Minibinder variants against a Piscirickettsia salmonis protein

The binder covered a largely helical face of the nucleotidyltransferase substrate binding protein from Piscirickettsia salmonis, where exposed phenylalanines lay among lysines, arginines and glutamates. The starting design, a 69-residue minibinder, laid two helices against that face.

Target sequence: MTQNQNRPRWVESLENYSKALDSLNKVVELSQQKTLSEFERDSLIKRFEFTYEEAVKTLTRYLEYEGHHDLKGSRTAFRRGVKINLLTDGQDWMDMIECRNAGAHNYSDVKAEKISEKVLNTFYPMLVDFKKKLSDLMEDKG

Starting binder: DDDLDDLSYAEIEDLYISAQDLLFEILDLEVAAAGNPELAETIAAIYDAFYAEFERVRDVYDYKEEQEQ

The two are predicted to dock like this:
């Protein structure tokens, strides 16, 4: 068990990413049982924003740990992640950036509903897959 | 000029993690209150106010991390 202060920074970020993803999962599971109310949908979007932020931080730290430097913003990090086969479906990751930015504005209920649909159907599975890939890398590298 | 700037990297990191954990708890309360619109609105306002402070913490944390590289 490597729980000391000498752990790579991306492993520490992975812990925060996992917590954010667990928080998001609670509302994703709720959506499978019922239609989300306005407040529950708003909570889903907030949790998605946290999970996205931690995913980007973890990706960037991992890429830097692997020797990729001067990553200027999330788009560059995502493109590099796709190039090295860490991420799949590069356009879907770019769409995630757009939806995360849209969620930072108080949009109409129609926009919030569309964002939540993309989170539930597309982005959440992608974030789960990425977390799993990082967890596997942590176990292999130690 | 900000008192957050005086914190060490380890201190701001601990604050970032703790503030984020608290935001997750507030979000859980918001969902639990979804059936009571007045309560849910109050909790959402608490979230928004605390999130603004969290953003300040995150900005300082990200800056100090760049200095560590």

All structures and outcomes here were computed from models of the interface, and none was measured. Each variant was built on the incumbent, the best design up to that point, and compared with it. Mutations always refer to the binder.

Variant 1. When L27Y and E41H were modeled together, the predicted complex was severely destabilized. Binder L27, on the first helix, had rested against target K46, R47 and F50, with a backbone hydrogen bond to R47. Binder E41, on the second helix, had lain against target F39. No reliable pose emerged. Tyrosine may have been too bulky for the leucine's place, but the two mutations could not be separated, and the starting design was kept.

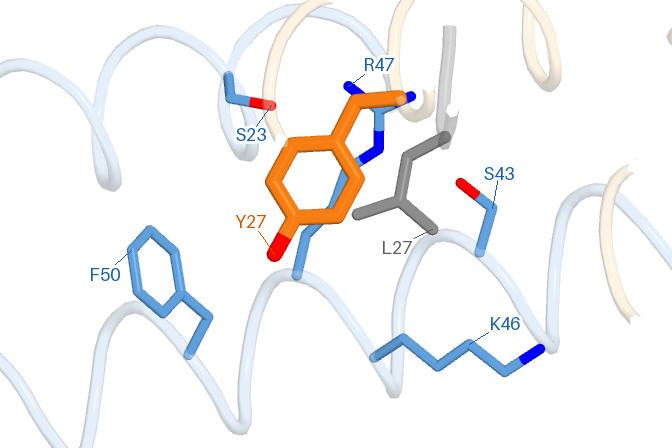
L27Y beside target S23, S43, K46, R47 and F50, with the old side chain gray, the new one orange and target residues blue. Throughout, dashed lines are the polar contacts of just the one model drawn; only those that persist from model to model count as bonds in the text.

Variant 2. Following D28Y and Y47R, the complex showed greatly impaired predicted binding. Binder D28 had formed salt bridges with target K26 and R47, while binder Y47 had packed against target K46 and F50. The pair removed a negative charge and added a positive one beside basic residues, a plausible reason for the result, although the pose was too uncertain to confirm it.

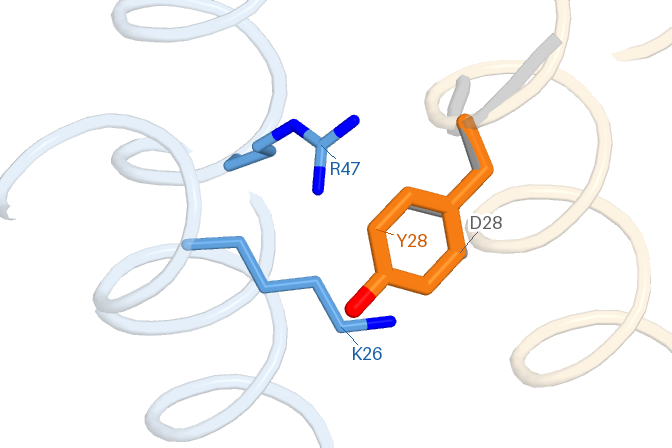
D28Y near target K26 and R47, with the variant superimposed on the earlier design's pose.

Variant 3. For F54M, the computation gave weaker binding. Methionine at this second-helix position still touched target F50, as phenylalanine had, and binder Y9 even gained a hydrogen bond to target R61. The contacts alone did not explain the decline. A flat, rigid ring may have fitted against F50 better than a flexible chain.

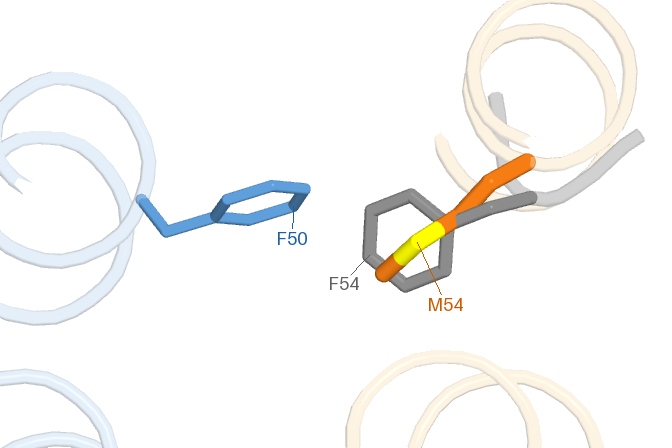
F54M next to target F50.

Variant 4. Given Y16D and E65M, the model expected diminished binding. Binder Y16, on the first helix, had hydrogen-bonded to target E54, whereas the short, acidic aspartate only grazed target N16. Near the binder's C-terminus, M65 exchanged a salt bridge with target R61 for packing against target R9, E12 and R61. Binder R58 and D62 found new salt bridges, but binder Q20 lost its hydrogen bond to target E54, and binder L27 and Y47 came away from target F50. Either mutation could have driven this rearrangement.

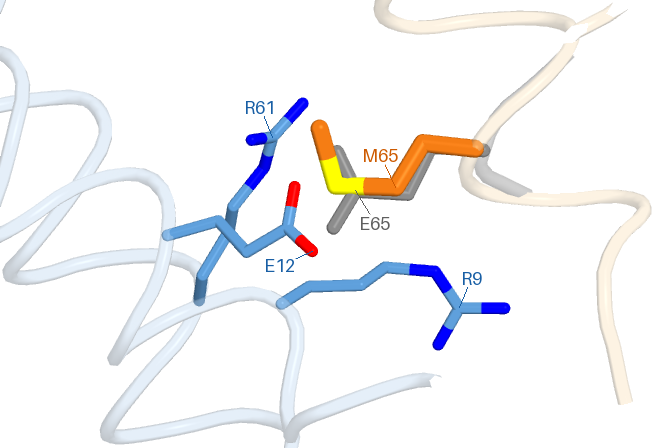
E65M among target R9, E12 and R61, with the old binder superimposed on the new pose.

Variant 5. The F54L variant's predicted affinity was lower than the incumbent's. Leucine still reached target F50, but binder Q20 and L27 no longer packed against that ring. Together with the methionine result, this suggested that hydrophobicity was not enough at binder position 54 and that an aromatic side chain suited it better.

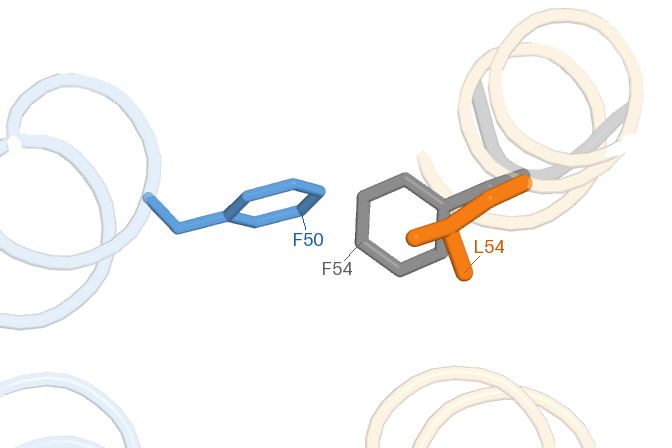
F54L next to target F50.

Variant 6. Y47W and D62E were examined together, and modeled binding was sharply diminished. Binder W47 kept the tyrosine's contact with target K46 but lost the one with F50. On the same helix, binder E62 only brushed target K57, with which aspartate had formed a salt bridge. Binder Y16 also lost its hydrogen bond to target E54, and binder L27 its packing on target K46. Both mutations were chemically conservative, but the extra size apparently disturbed the fit at one or both sites.

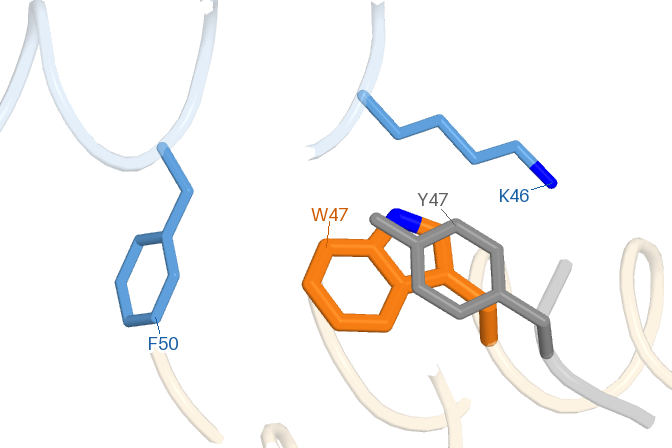
Y47W beside target K46 and F50.

Variant 7. When E30L and Y61F were modeled, the predicted stability of the complex hardly changed. Late in the first helix, binder L30 traded a salt bridge with target K46 for packing against target F39 and S43, and binder L27 gained a backbone hydrogen bond to S43. Binder F61, lacking the hydroxyl that had bonded to target R61, only skimmed target K57 and R61. Gains and losses may have balanced, and the starting design remained the incumbent.

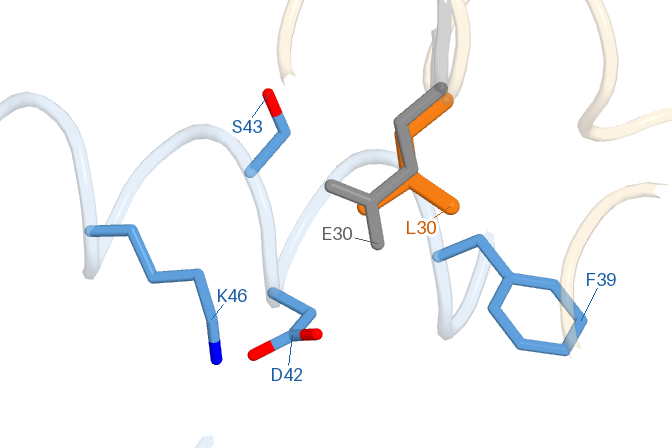
E30L among target F39, D42, S43 and K46.

Variant 8. Following I17Q and R58F, predicted binding was impaired. Binder position 17, on the first helix, made only glancing contact with target N16 and K19 before and after. On the second helix, F58 packed against target K57 and removed a positive charge from the vicinity of target R100. That looked favorable, as did a new salt bridge from binder D48 to target K46. However, binder L27 left target F50 and binder Y61 lost its hydrogen bond to target R61, which may have outweighed the gains.

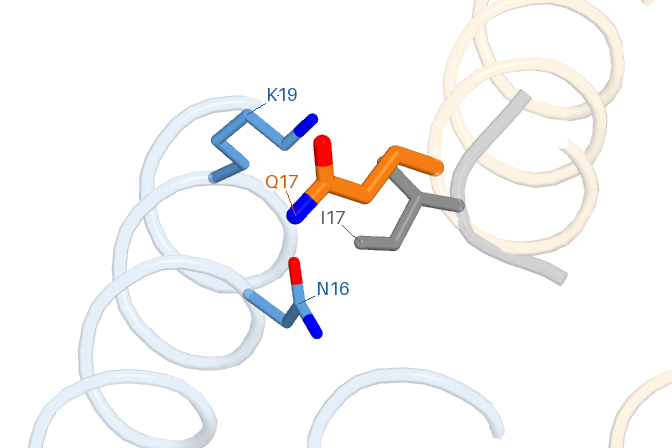
I17Q near target N16 and K19.

Variant 9. For L27Y with Y47Q, the computation gave far weaker binding. Both original binder residues had packed against target K46 and F50, and the variant could not be placed with confidence. This repeat of the difficulty with L27Y suggested crowding at that position, although losing the aromatic ring at binder position 47 could also have been responsible.

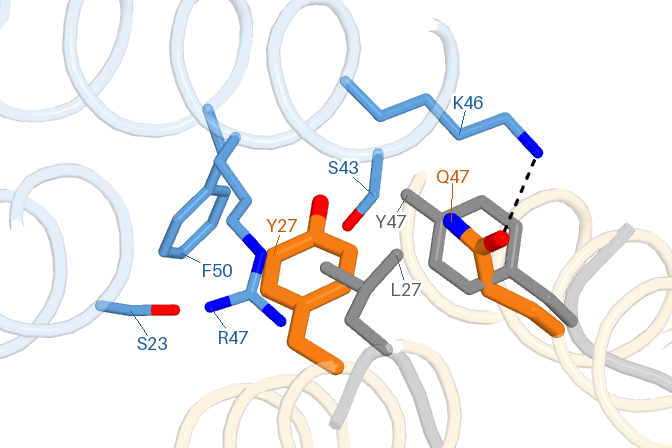
L27Y and Y47Q with target S23, S43, K46, R47 and F50.

Variant 10. Given Y16R alone, the model expected improved binding. The tyrosine's hydrogen bond to target E54 became a salt bridge, and a long, positively charged side chain plausibly suited that carboxylate better. Binder I17 settled against target N16 and binder Y61 against target K57, while binder Y9 hydrogen-bonded to target R61. The gain came despite binder F24 leaving target K19 and binder L27 and Y47 leaving target F50. This variant became the incumbent.

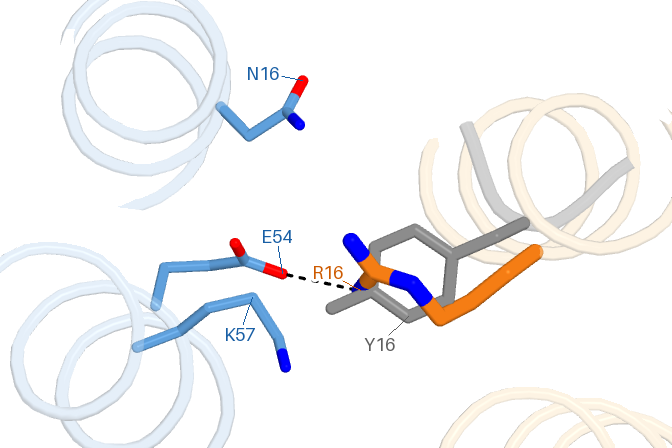
Y16R with target N16, E54 and K57.

Variant 11. With Y9N and L27I, predicted affinity was much lower than the incumbent's. Binder Y9, early in the first helix, had hydrogen-bonded to target R9 and R61, but asparagine made no lasting contact. Binder I27 packed against target S43 and K46 and lost the leucine's packing and backbone bond with target R47. Binder V31 picked up target F39 and E40, while binder Q20 lost its hydrogen bond to target E54 and binder D21 its salt bridge with target K19. Isoleucine's branching close to the backbone may have shifted the helix, but its effect was not isolated.

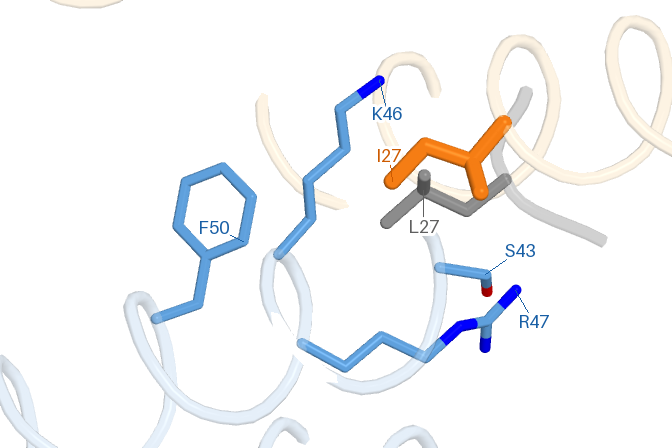
L27I among target S43, K46, R47 and F50.

Variant 12. F24V and Y51I were examined as a pair, and they greatly reduced modeled binding. Binder F24, on the first helix, had covered target A20, S23 and F50, whereas valine made only faint contact with target S23, R47 and F50. On the second helix, binder Y51 had packed against target F50, and isoleucine had no steady partner. The smaller side chains probably left that ring poorly covered from both helices.

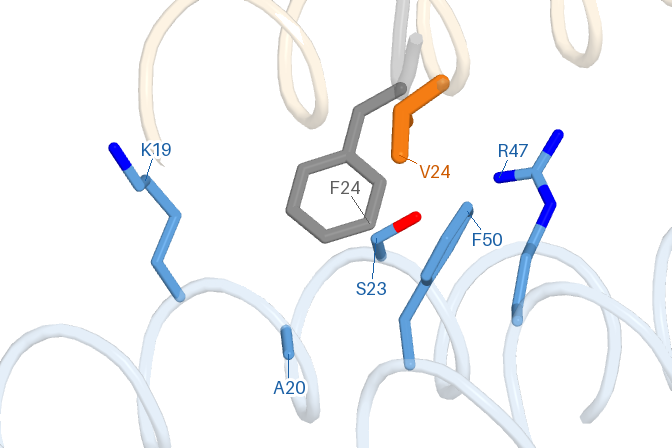
F24V with target K19, A20, S23, R47 and F50.

Variant 13. When E30L was modeled alone, the predicted complex was essentially unaffected. In this incumbent, binder E30 only grazed target F39 and K46. Leucine packed against target F39 and S43, and binder L27 again bonded to S43 through the backbone, while binder Y61 lost its packing on target K57. The added hydrophobic contact brought no clear benefit and was not kept.

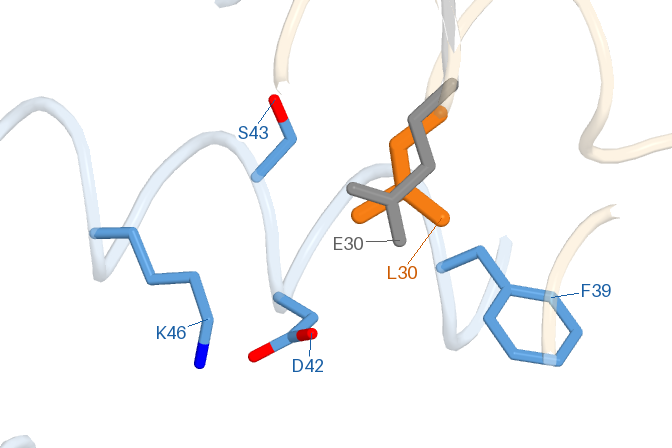
E30L near target F39, D42, S43 and K46.

Variant 14. Following A44L and F54Y, the complex showed improved predicted binding. Binder A44, on the second helix, had made no steady contact, but the longer leucine reached target F39, as binder P37 now did too. Binder Y54 preserved the aromatic packing on target F50, and its hydroxyl could account for a new hydrogen bond to target E53. Binder L27 and E30 also gained contact with target S43. Neither mutation was tried alone, so the gain belonged to the pair, which joined Y16R in the new incumbent.

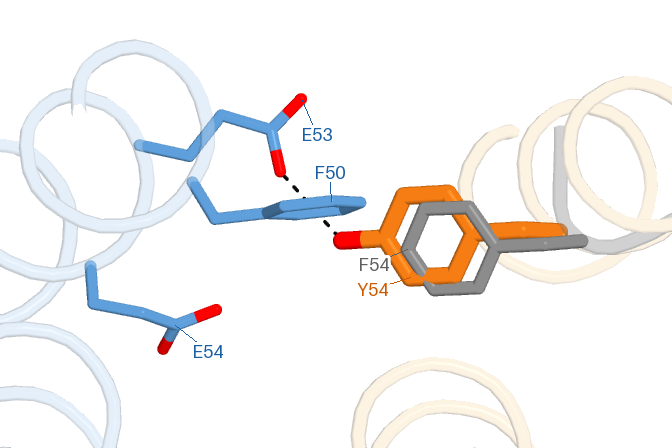
F54Y with target F50, E53 and E54.

Variant 15. For E30L with E41N, computed binding was about the same. Binder L30 kept the glutamate's packing on target F39 and S43 without placing a negative charge beside target D42. Binder N41 touched target F39 as the glutamate had, and binder Y47 regained target F50. Relieving the apparent repulsion made little difference, so the incumbent stayed.

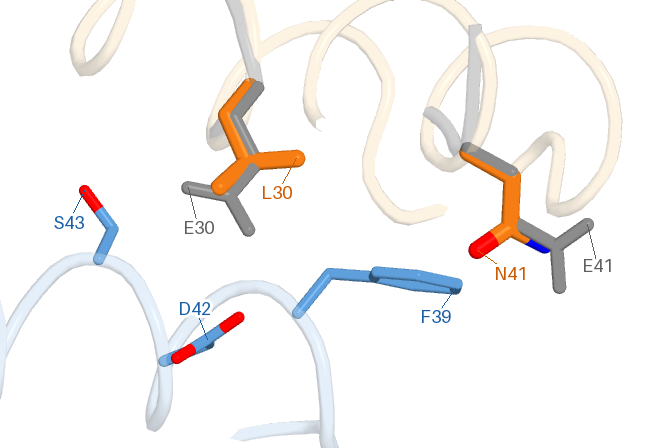
E30L and E41N with target F39, D42 and S43.

Variant 16. Given D28Y and A34H, the model expected greatly diminished binding. Tyrosine removed the charge that had paired binder D28 with target K26 and R47. Histidine added bulk in the loop between the binder's helices, where A34 had sat against target E40. As in the earlier D28Y variant, no dependable pose was found. This pointed toward a need for the aspartate, although each time another mutation had accompanied its loss.

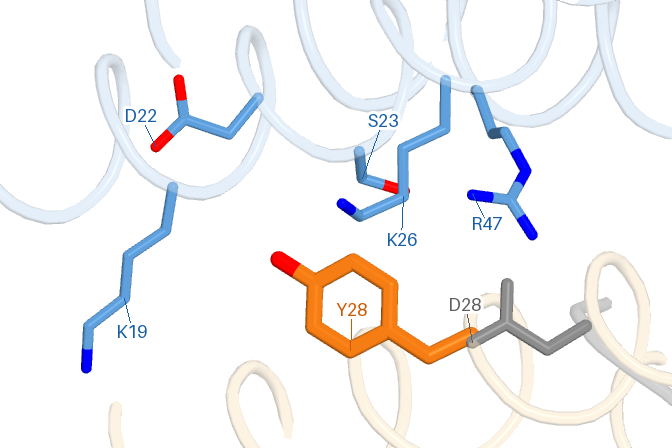
D28Y with target K19, D22, S23, K26 and R47.

Variant 17. With Y9L and Y61F, predicted affinity was higher than the incumbent's. Binder L9 had no steady target contact, giving up the tyrosine's packing on target R9 and its hydrogen bonds to target R9 and R61. Binder F61 lost packing on target K57 and the hydrogen bond to target R61, retaining only light contact with these and R9. Meanwhile, binder E13 formed a salt bridge with target R61. Removing the tyrosines may have freed that arginine for a charged partner, though the contacts offered only a partial explanation. Both mutations were carried forward.

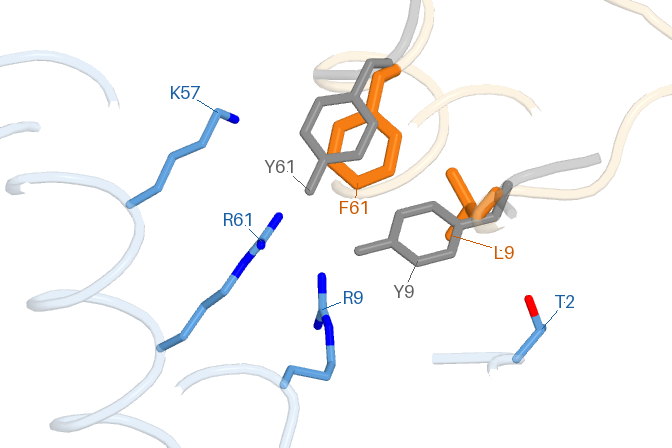
Y9L and Y61F with target T2, R9, K57 and R61.

Variant 18. I17M and E41K were examined together, and modeled binding was practically unaltered. Binder M17 lay against target N16 as isoleucine had. Binder K41 kept the contact with target F39 and ended the like-charge proximity to target E38, but formed no salt bridge. Binder Y54 added packing on target E53. Both mutated positions seemed tolerant of these replacements, and the incumbent was retained.

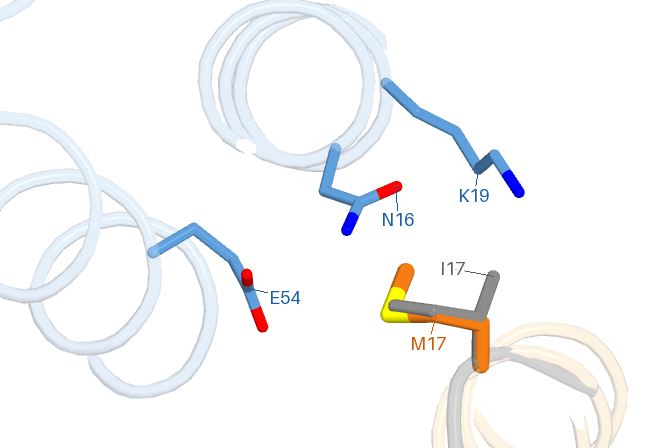
I17M with target N16, K19 and E54.

The best design overall was variant 17, carrying Y9L, Y16R, A44L, F54Y and Y61F. Its modeled interface was confident, and it was predicted to bind far better than the starting design.

Final binder: DDDLDDLSLAEIEDLRISAQDLLFEILDLEVAAAGNPELAETILAIYDAFYAEYERVRDVFDYKEEQEQ

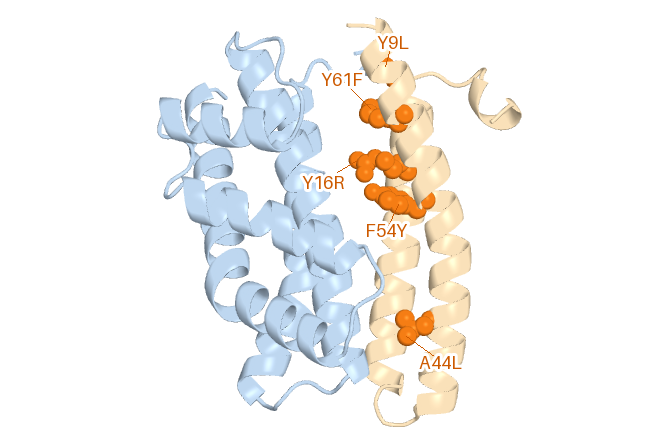
The final complex, with the target pale blue, the binder pale orange and the side chains that differ from the start shown as orange spheres.

The predictions favored a binder that enclosed target F50, with aromatic residues at binder positions 24, 51 and 54, supported by binder Q20 and L23. Binder position 54 did worse with methionine or leucine, while tyrosine also reached target E53. Binder L27 and Y47 lay against target K46, and every variant that changed either fared much worse, though always with a second mutation present. Target F39 accommodated a further hydrophobic contact from binder L44, which arrived together with Y54.

Around this core, the models favored complementary charges. Arginine at binder position 16, facing target E54, was the only mutation to improve predicted binding on its own. In the final model, binder R58 also paired with target E53, and acidic binder residues met the target's basic ones: D21 with K19, D28 with K26 and R47, D62 with K57, and E13 and E65 with R61. Binder positions 9 and 61 did well with leucine and phenylalanine together, while positions 17, 30 and 41 offered some latitude but no clear gain. The predictions argued against shrinking the aromatics around target F50, adding bulk or branching at binder position 27, or giving up the aspartate at binder position 28.